A minibinder for a Bacillus Bro-N domain-containing protein

A tryptophan sits on a strand at the heart of this site, between a loop carrying serine and glutamate and a short stretch that leads to a helical leucine. The target is a Bro-N domain-containing protein from Bacillus, possibly just one domain of it, and the binder is a 78-residue helical miniprotein. All structures and binding effects here are computed, and none has been tested experimentally.

Target sequence: MYNEYRIKEVGKPTIYLADRGMKRHITDPDTYNRIFKNQDGILTFRSLYTIQNGRSIDQDMRLVRFEKGSELYFLDKDATGKPMKRWITSLSILNKYVFHTKWRVLQNS

Starting binder: MKPLDDMDAQELIERNEEIAEMVRARDPNARRETRRLARAVRRFLKRAKRRGRGQDAYEAKLLLILLRAFLDRIKERQ

Predicted complex (target, then binder):
Amino acid sequence: MYNEYRIKEVGKPTIYLADRGMKRHITDPDTYNRIFKNQDGILTFRSLYTIQNGRSIDQDMRLVRFEKGSELYFLDKDATGKPMKRWITSLSILNKYVFHTKWRVLQNS
Amino acid sequence: MKPLDDMDAQELIERNEEIAEMVRARDPNARRETRRLARAVRRFLKRAKRRGRGQDAYEAKLLLILLRAFLDRIKERQ
Repeated sequence: MYNEYRIKEVGKPTIYLADRGMKRHITDPDTYNRIFKNQDGILTFRSLYTIQNGRSIDQDMRLVRFEKGSELYFLDKDATGKPMKRWITSLSILNKYVFHTKWRVLQNS
Repeated sequence: MKPLDDMDAQELIERNEEIAEMVRARDPNARRETRRLARAVRRFLKRAKRRGRGQDAYEAKLLLILLRAFLDRIKERQ
């Protein structure tokens, strides 16, 4: 299981994020570069056909914290497209996503 | 478990993950263990800065941010 790794197929340019048993297409280079520092640590496979597709990672996904909070989140969407936030609690996870994006500060409601 | 002050960066990261699970599960020892790790990480950061270990210092600073969030979450749940 390769969850939280970036994965790709040999000879193809498409990069995915492995997440909860699915492969999630990272839709464009700007999205990739906003979330990940570089291409180090991408796992390459002969085929990813057997891994189910999940929701793509696009311009709506980003790393955030709230103005009056200390918690770090990845803004995401659930299977139905509803906004959700995933609390980031592990440096191992942060290192796999690799930050050089600024944390967007969101105003508390 | 080996003393926290003898841990390297990877071992401290692994301890962070163990404590994160305690926080999610509302383990009654989560606050104490978070504070113990935070103190050890602050000492590790000091050593890393003295030794010119930039990557270790950077990771220690990130760990402290995560551990602060644990303490805030535990307090909020009260």

The binder meets the target with its first and third helices. Each design adds mutations to the best binder so far, the parent sequence, and is compared with it.

The first design combines Y58→M, E59→D, I65→M and A69→R on the third helix. Y58 has no steady contact, E59 rests against target L91, I65 grazes target S70 and L72, and A69 lies against target S70 and E71. The predicted verdict on binding is much worse, and the variant has no reliable placement on the target. Arginine may be too large for the alanine's space, though any of the mutations could be responsible.

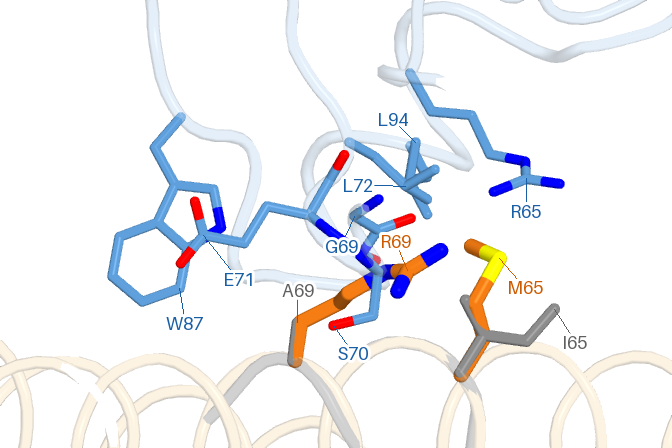
A69→R and I65→M overlaid on the parent's pose near target S70, E71 and L72, with old side chains gray, new ones orange and target residues blue. The close-ups each come from a single predicted structure, whose polar contacts are dashed; the text counts only contacts that most of the models share.

Next come N16→A and Y58→L. On the first helix, N16 hydrogen bonds to the backbone of target T89 and L91, while Y58 has no regular partner. Predicted binding trails far behind that of the parent sequence, with no dependable pose. Alanine cannot make those side-chain bonds, but its effect is not separated from that of the leucine.

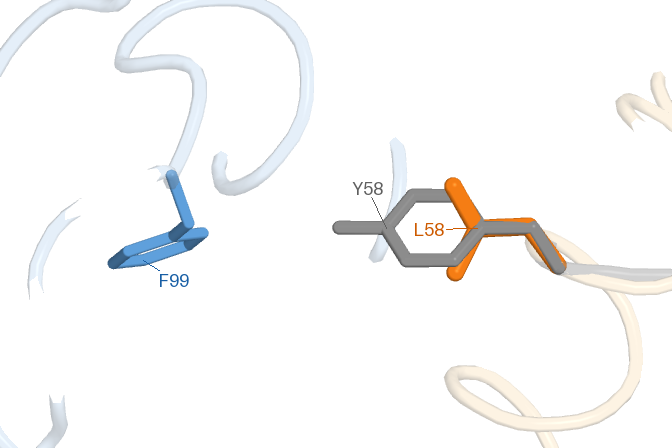
Y58→L overlaid on the parent's pose beside target F99.

Another design changes the third helix with E59→Q, I65→T, R68→K and D72→E. E59 touches target L91, I65 and R68 skim target S70, and D72 hydrogen bonds to that serine. What these mutations produce in the model is tighter binding, and all are carried forward. Q59 keeps its contact with L91 and adds a hydrogen bond to target N95. K68 settles against S70, while T65 only brushes it. E72 lies along target G69 and S70 and bonds to the serine's backbone as well as its side chain. Glutamate's extra carbon plausibly provides the reach, although the gain belongs to the whole set.

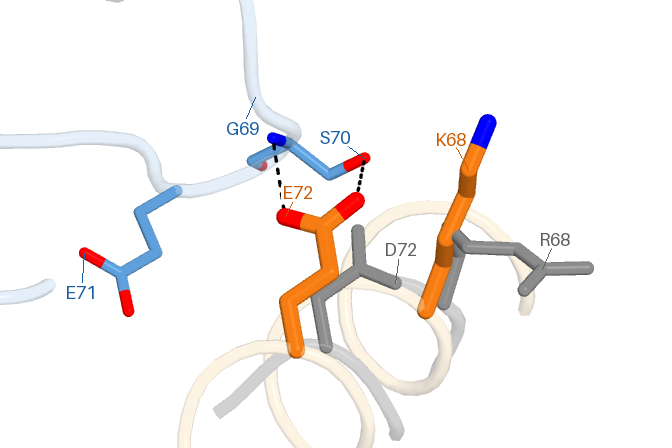
D72→E and R68→K beside target G69, S70 and E71.

I13→A and L63→K alter side chains from different helices that both meet target L91, with I13 also touching target S92. The variant's expected affinity falls sharply relative to the parent sequence, and its binding position is uncertain. Shrinking one hydrophobic neighbor and charging another probably leaves the target leucine poorly covered.

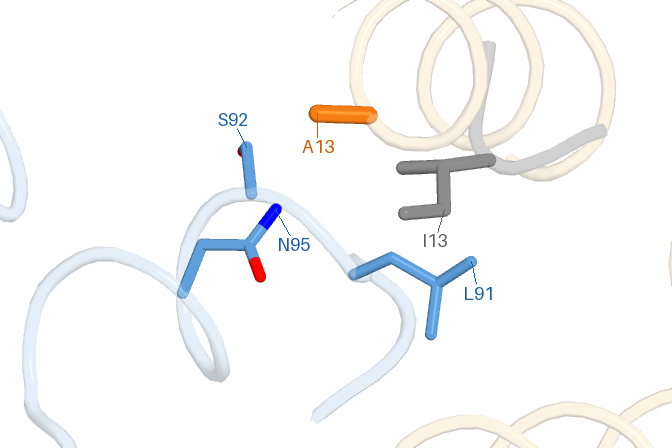
I13→A near target L91, S92 and N95.

N16→Q lengthens the amide that bonds to the backbone of target T89 and L91. Its companion, L66→Y, replaces a leucine nestled among target T89, S90, L91 and L94. According to the prediction, the pair makes the binder far worse at holding the target, and no convincing complex emerges. A rigid ring with a hydroxyl may not fit where leucine does, and glutamine could also misplace the amide.

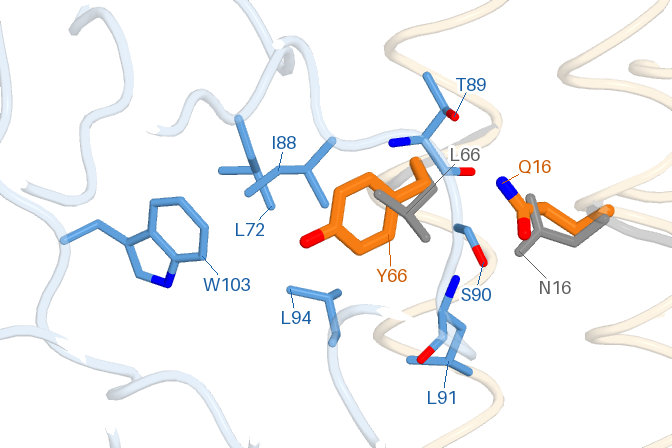
L66→Y and N16→Q overlaid on the parent's pose near target T89, S90, L91 and L94.

I13→A returns with N16→D, trimming the side chain against target L91 and S92 and turning the backbone-binding amide into an acid. Predicted affinity goes down steeply, again without a trustworthy pose. Both designs containing A13 fare badly, which casts suspicion on the lost hydrophobic bulk, though neither tests it alone.

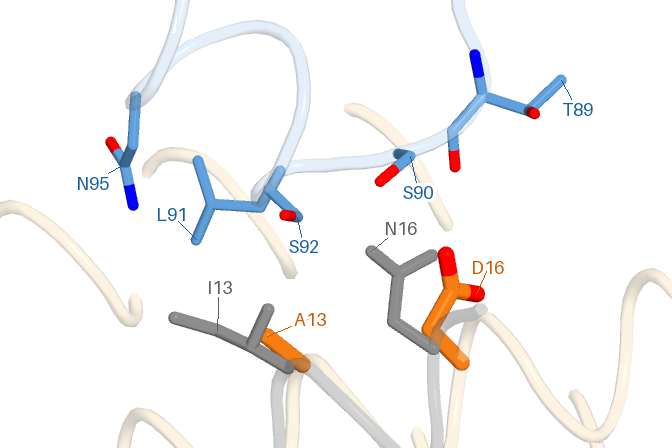
N16→D and I13→A overlaid on the parent's pose near target T89, S90, L91 and S92.

Q59→L and K68→S revisit recently changed positions. Q59 touches target L91 and bonds to target N95, and K68 leans on target S70. The computed verdict is much weaker binding, with the binder's placement unresolved. Leucine cannot bond to N95 and serine has little of lysine's reach, so either loss could matter.

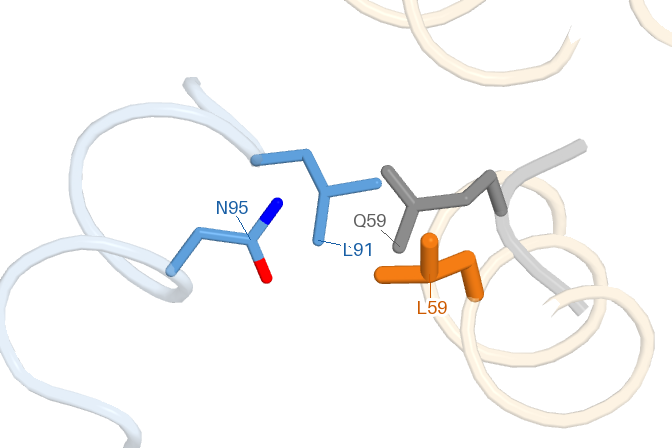
Q59→L beside target L91 and N95.

In the next design, E17→Y replaces a glutamate that hydrogen bonds to target S90 and S92, and L63→R replaces a leucine against target L91. Modeled binding lags well behind the parent sequence, and no reliable pose is found. Tyrosine is a poor substitute for a carboxylate between serines. This is also another poor result with a positive charge at binder position 63, suggesting that L91 prefers nonpolar company there.

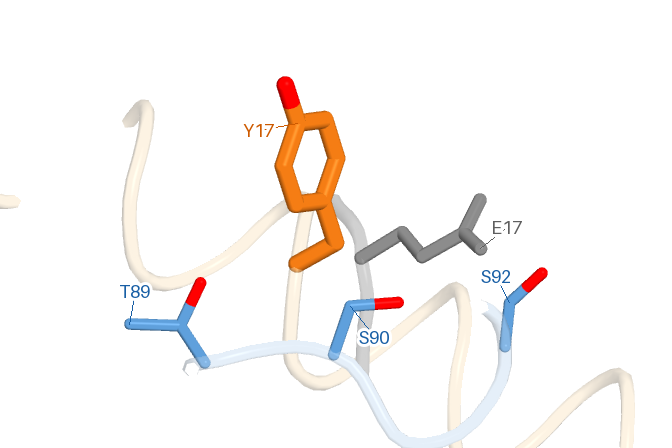
E17→Y overlaid on the parent's pose near target T89, S90 and S92.

N16→E is paired with R73→K. N16 still bonds to the target backbone at T89 and L91, while binder R73 forms a salt bridge with target E71, bonds to target Y73 and rests on target W87. The expected result is tighter binding, and this becomes the parent sequence. K73 retains the salt bridge and the tryptophan contact but loses the bond to Y73, and E16 only grazes target residues 89 to 91. Elsewhere, binder E17 gains a bond to the backbone of target S92 and Y58 reaches target F99, while Q59 and L66 lose contact with target L91 and S90, respectively. The contacts do not clearly explain the gain, but the asparagine's bonds appear dispensable in this setting.

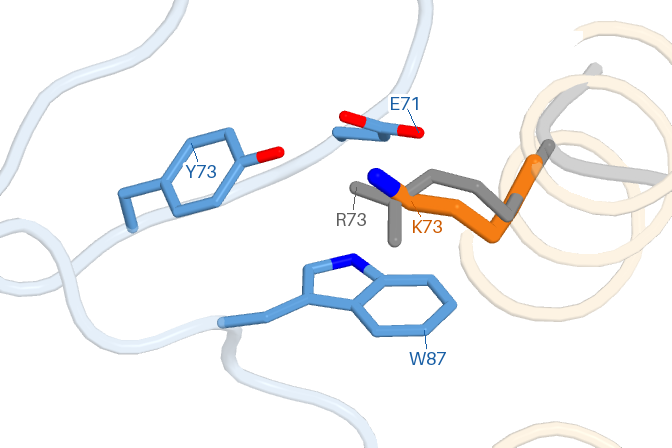
R73→K beside target E71, Y73 and W87.

F70→Y adds a hydroxyl to the binder ring lying against target W87 and T89, and E72→K reverses the charge of the residue bonded to target S70. This variant's predicted affinity drops far below the parent's, with no settled pose. Lysine cannot accept hydrogen bonds as glutamate does, and the new hydroxyl may lack room or a partner.

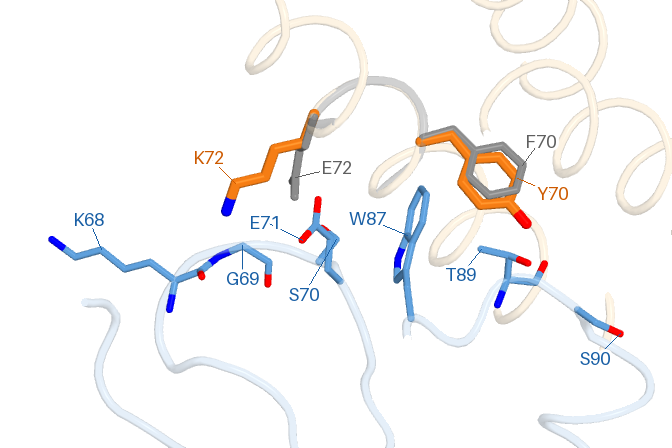
E72→K and F70→Y overlaid on the parent's pose near target G69, S70, W87 and T89.

A broader design combines Y58→H, F70→R, E72→K and E76→M. Y58 touches target F99, F70 meets target W87 and T89, E72 holds target S70, and E76 sits near the like charge of target E71. The prediction makes this binder much worse at holding the target and cannot place it with confidence. Any benefit from removing the charge repulsion may be swamped by losing the phenylalanine and the bonds to S70.

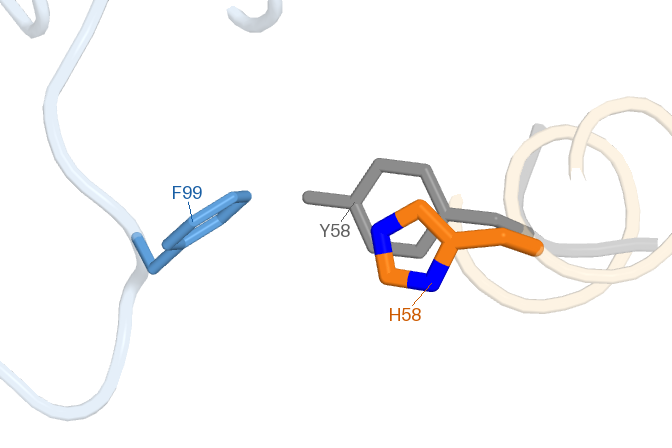
Y58→H overlaid on the parent's pose beside target F99.

E16→R and R24→K both fall on the first helix. E16 makes only glancing contact, whereas R24 hydrogen bonds to target T89 and the backbone of target W87. Predicted affinity goes down a long way, and the pose is undetermined. Lysine keeps the charge but lacks arginine's broad, forked tip, which may be needed to span these partners. The bulky R16 could also interfere.

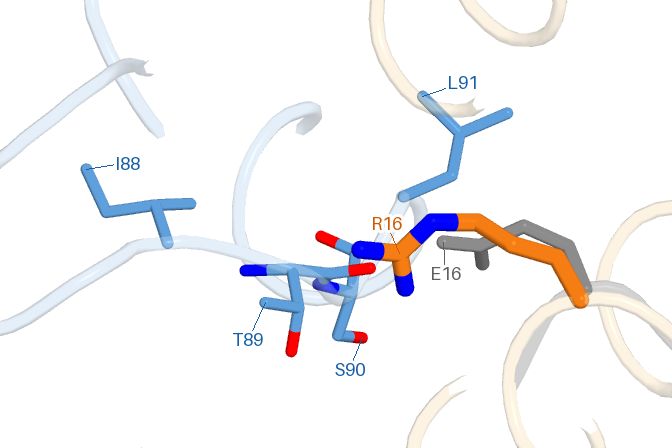
E16→R overlaid on the parent's pose near target I88, T89, S90 and L91.

E16→N restores the original asparagine where glutamate skims target residues 89 to 91, and F70→M replaces the ring against target W87 and T89. The verdict on predicted binding is much worse. N16 recovers its backbone bonds, M70 touches the same residues as phenylalanine, and Q59 regains target L91, while E17 loses its backbone bond to target S92. So the contacts look healthy and explain little. Flexible methionine may cover the tryptophan less well than a flat ring, or the return to asparagine may itself be costly.

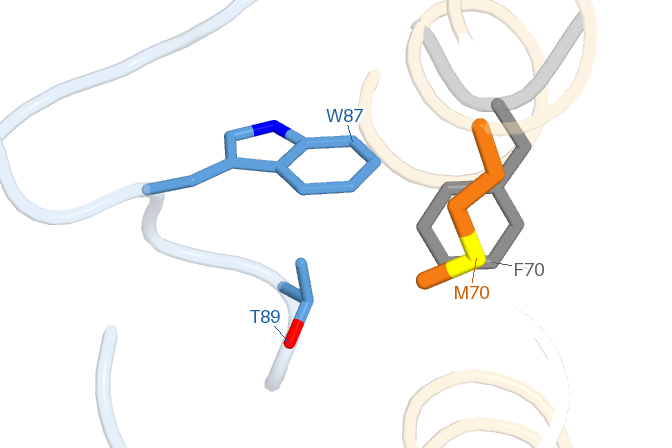
F70→M beside target W87 and T89.

E16→D shortens that same lightly touching acid, and T65→I restores isoleucine where threonine brushes target S70. Computed binding surpasses that of the parent sequence, and both mutations are kept. D16 still makes only light contact, and I65 grazes target S70, L72 and H100. Binder A20 now meets target T89 and Q59 returns to target L91, although E17 loses its backbone bond to target S92. A subtly closer fit may be responsible. Since aspartate is tolerated here, I13→A looks the likelier culprit in the earlier design that paired them, though the surrounding sequence differs.

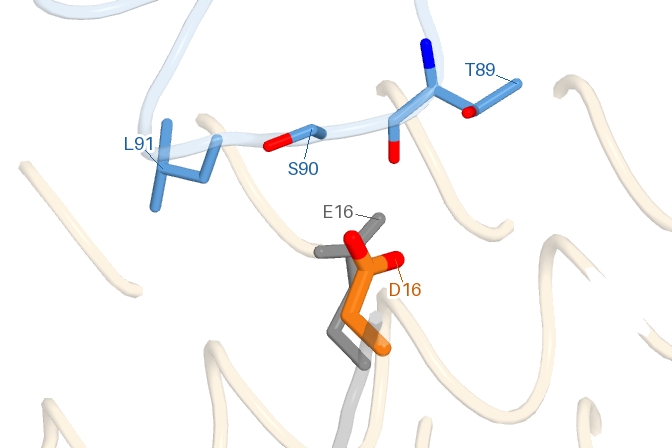
E16→D beside target T89, S90 and L91.

I13→L reshapes a side chain against target L91, while R24→M replaces the arginine bonded to target W87 and T89. Together they produce weaker binding in the model. L13 still meets L91 and M24 lies on W87, but the arginine's hydrogen bonds are gone. Binder A20 and L66 also lose target T89, and E17 loses its close fit against target S90. New contacts from D16 to the L91 backbone and from L66 to S90 apparently do not compensate. R24 may help hold T89 against the binder.

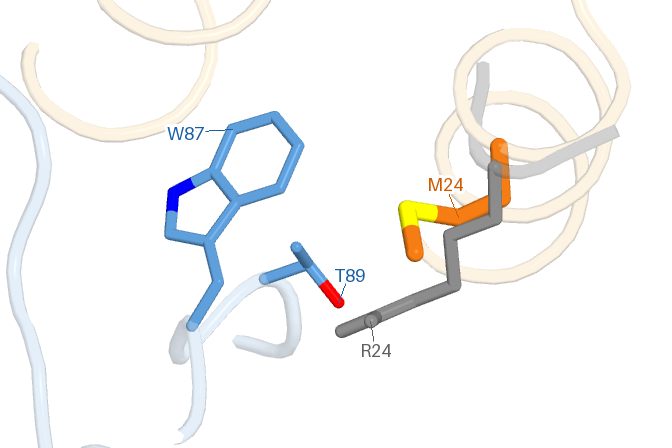
R24→M beside target W87 and T89.

L62→N and L66→N put amides in place of leucines that both touch target L91 and L94, with L66 also meeting target T89. The variant's expected affinity decreases greatly, and no credible pose remains. Asparagine is close to leucine in size but polar, so it probably pays to shed water and gains little from this hydrophobic patch.

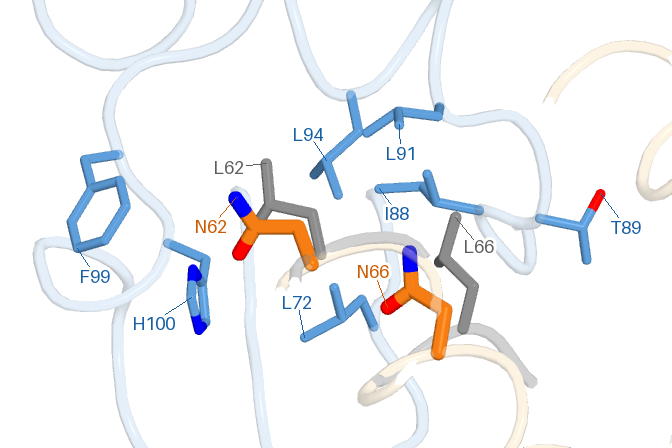
L66→N and L62→N overlaid on the parent's pose near target T89, L91 and L94.

The best design overall is the one made with E16→D and T65→I. It differs from the start by N16→D, E59→Q, R68→K, D72→E and R73→K, has a confidently modeled interface and is predicted to bind far better.

Final binder: MKPLDDMDAQELIERDEEIAEMVRARDPNARRETRRLARAVRRFLKRAKRRGRGQDAYQAKLLLILLKAFLEKIKERQ

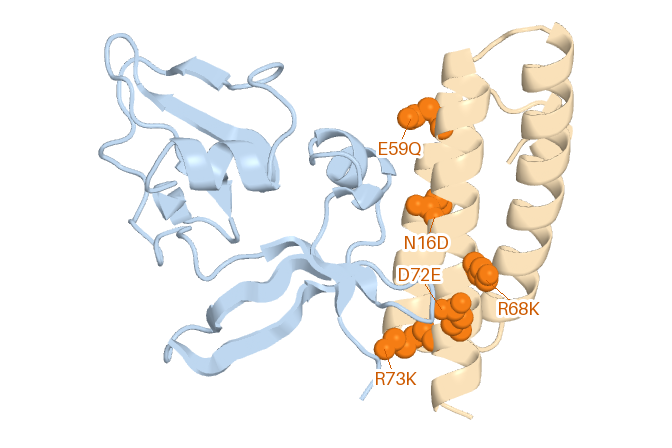
The final complex, with the target pale blue, the binder pale orange and side chains that differ from the start shown as orange spheres.

Because the mutations come in groups, the preferences at single positions remain inferences. The predictions favor hydrophobic cover for target L91 and L94, supplied by binder I13, L62, L63 and L66. Around target W87 and T89, they favor binder F70, the small nonpolar A20 and V23, and the hydrogen bonds of R24. Polar partners surround these patches: binder E17 for target S90 and S92, Q59 for target N95, E72 and K68 for target S70, and K73 for target E71. An acid at binder position 16 features in the best designs despite making little contact.

The predictions disfavor designs that shrink I13, put charged or polar groups at binder positions 62, 63 or 66, enlarge A69, replace F70 or R24, or reverse the charge of E72. They lean instead toward keeping the hydrophobic contacts intact and making small adjustments to the polar side chains around them.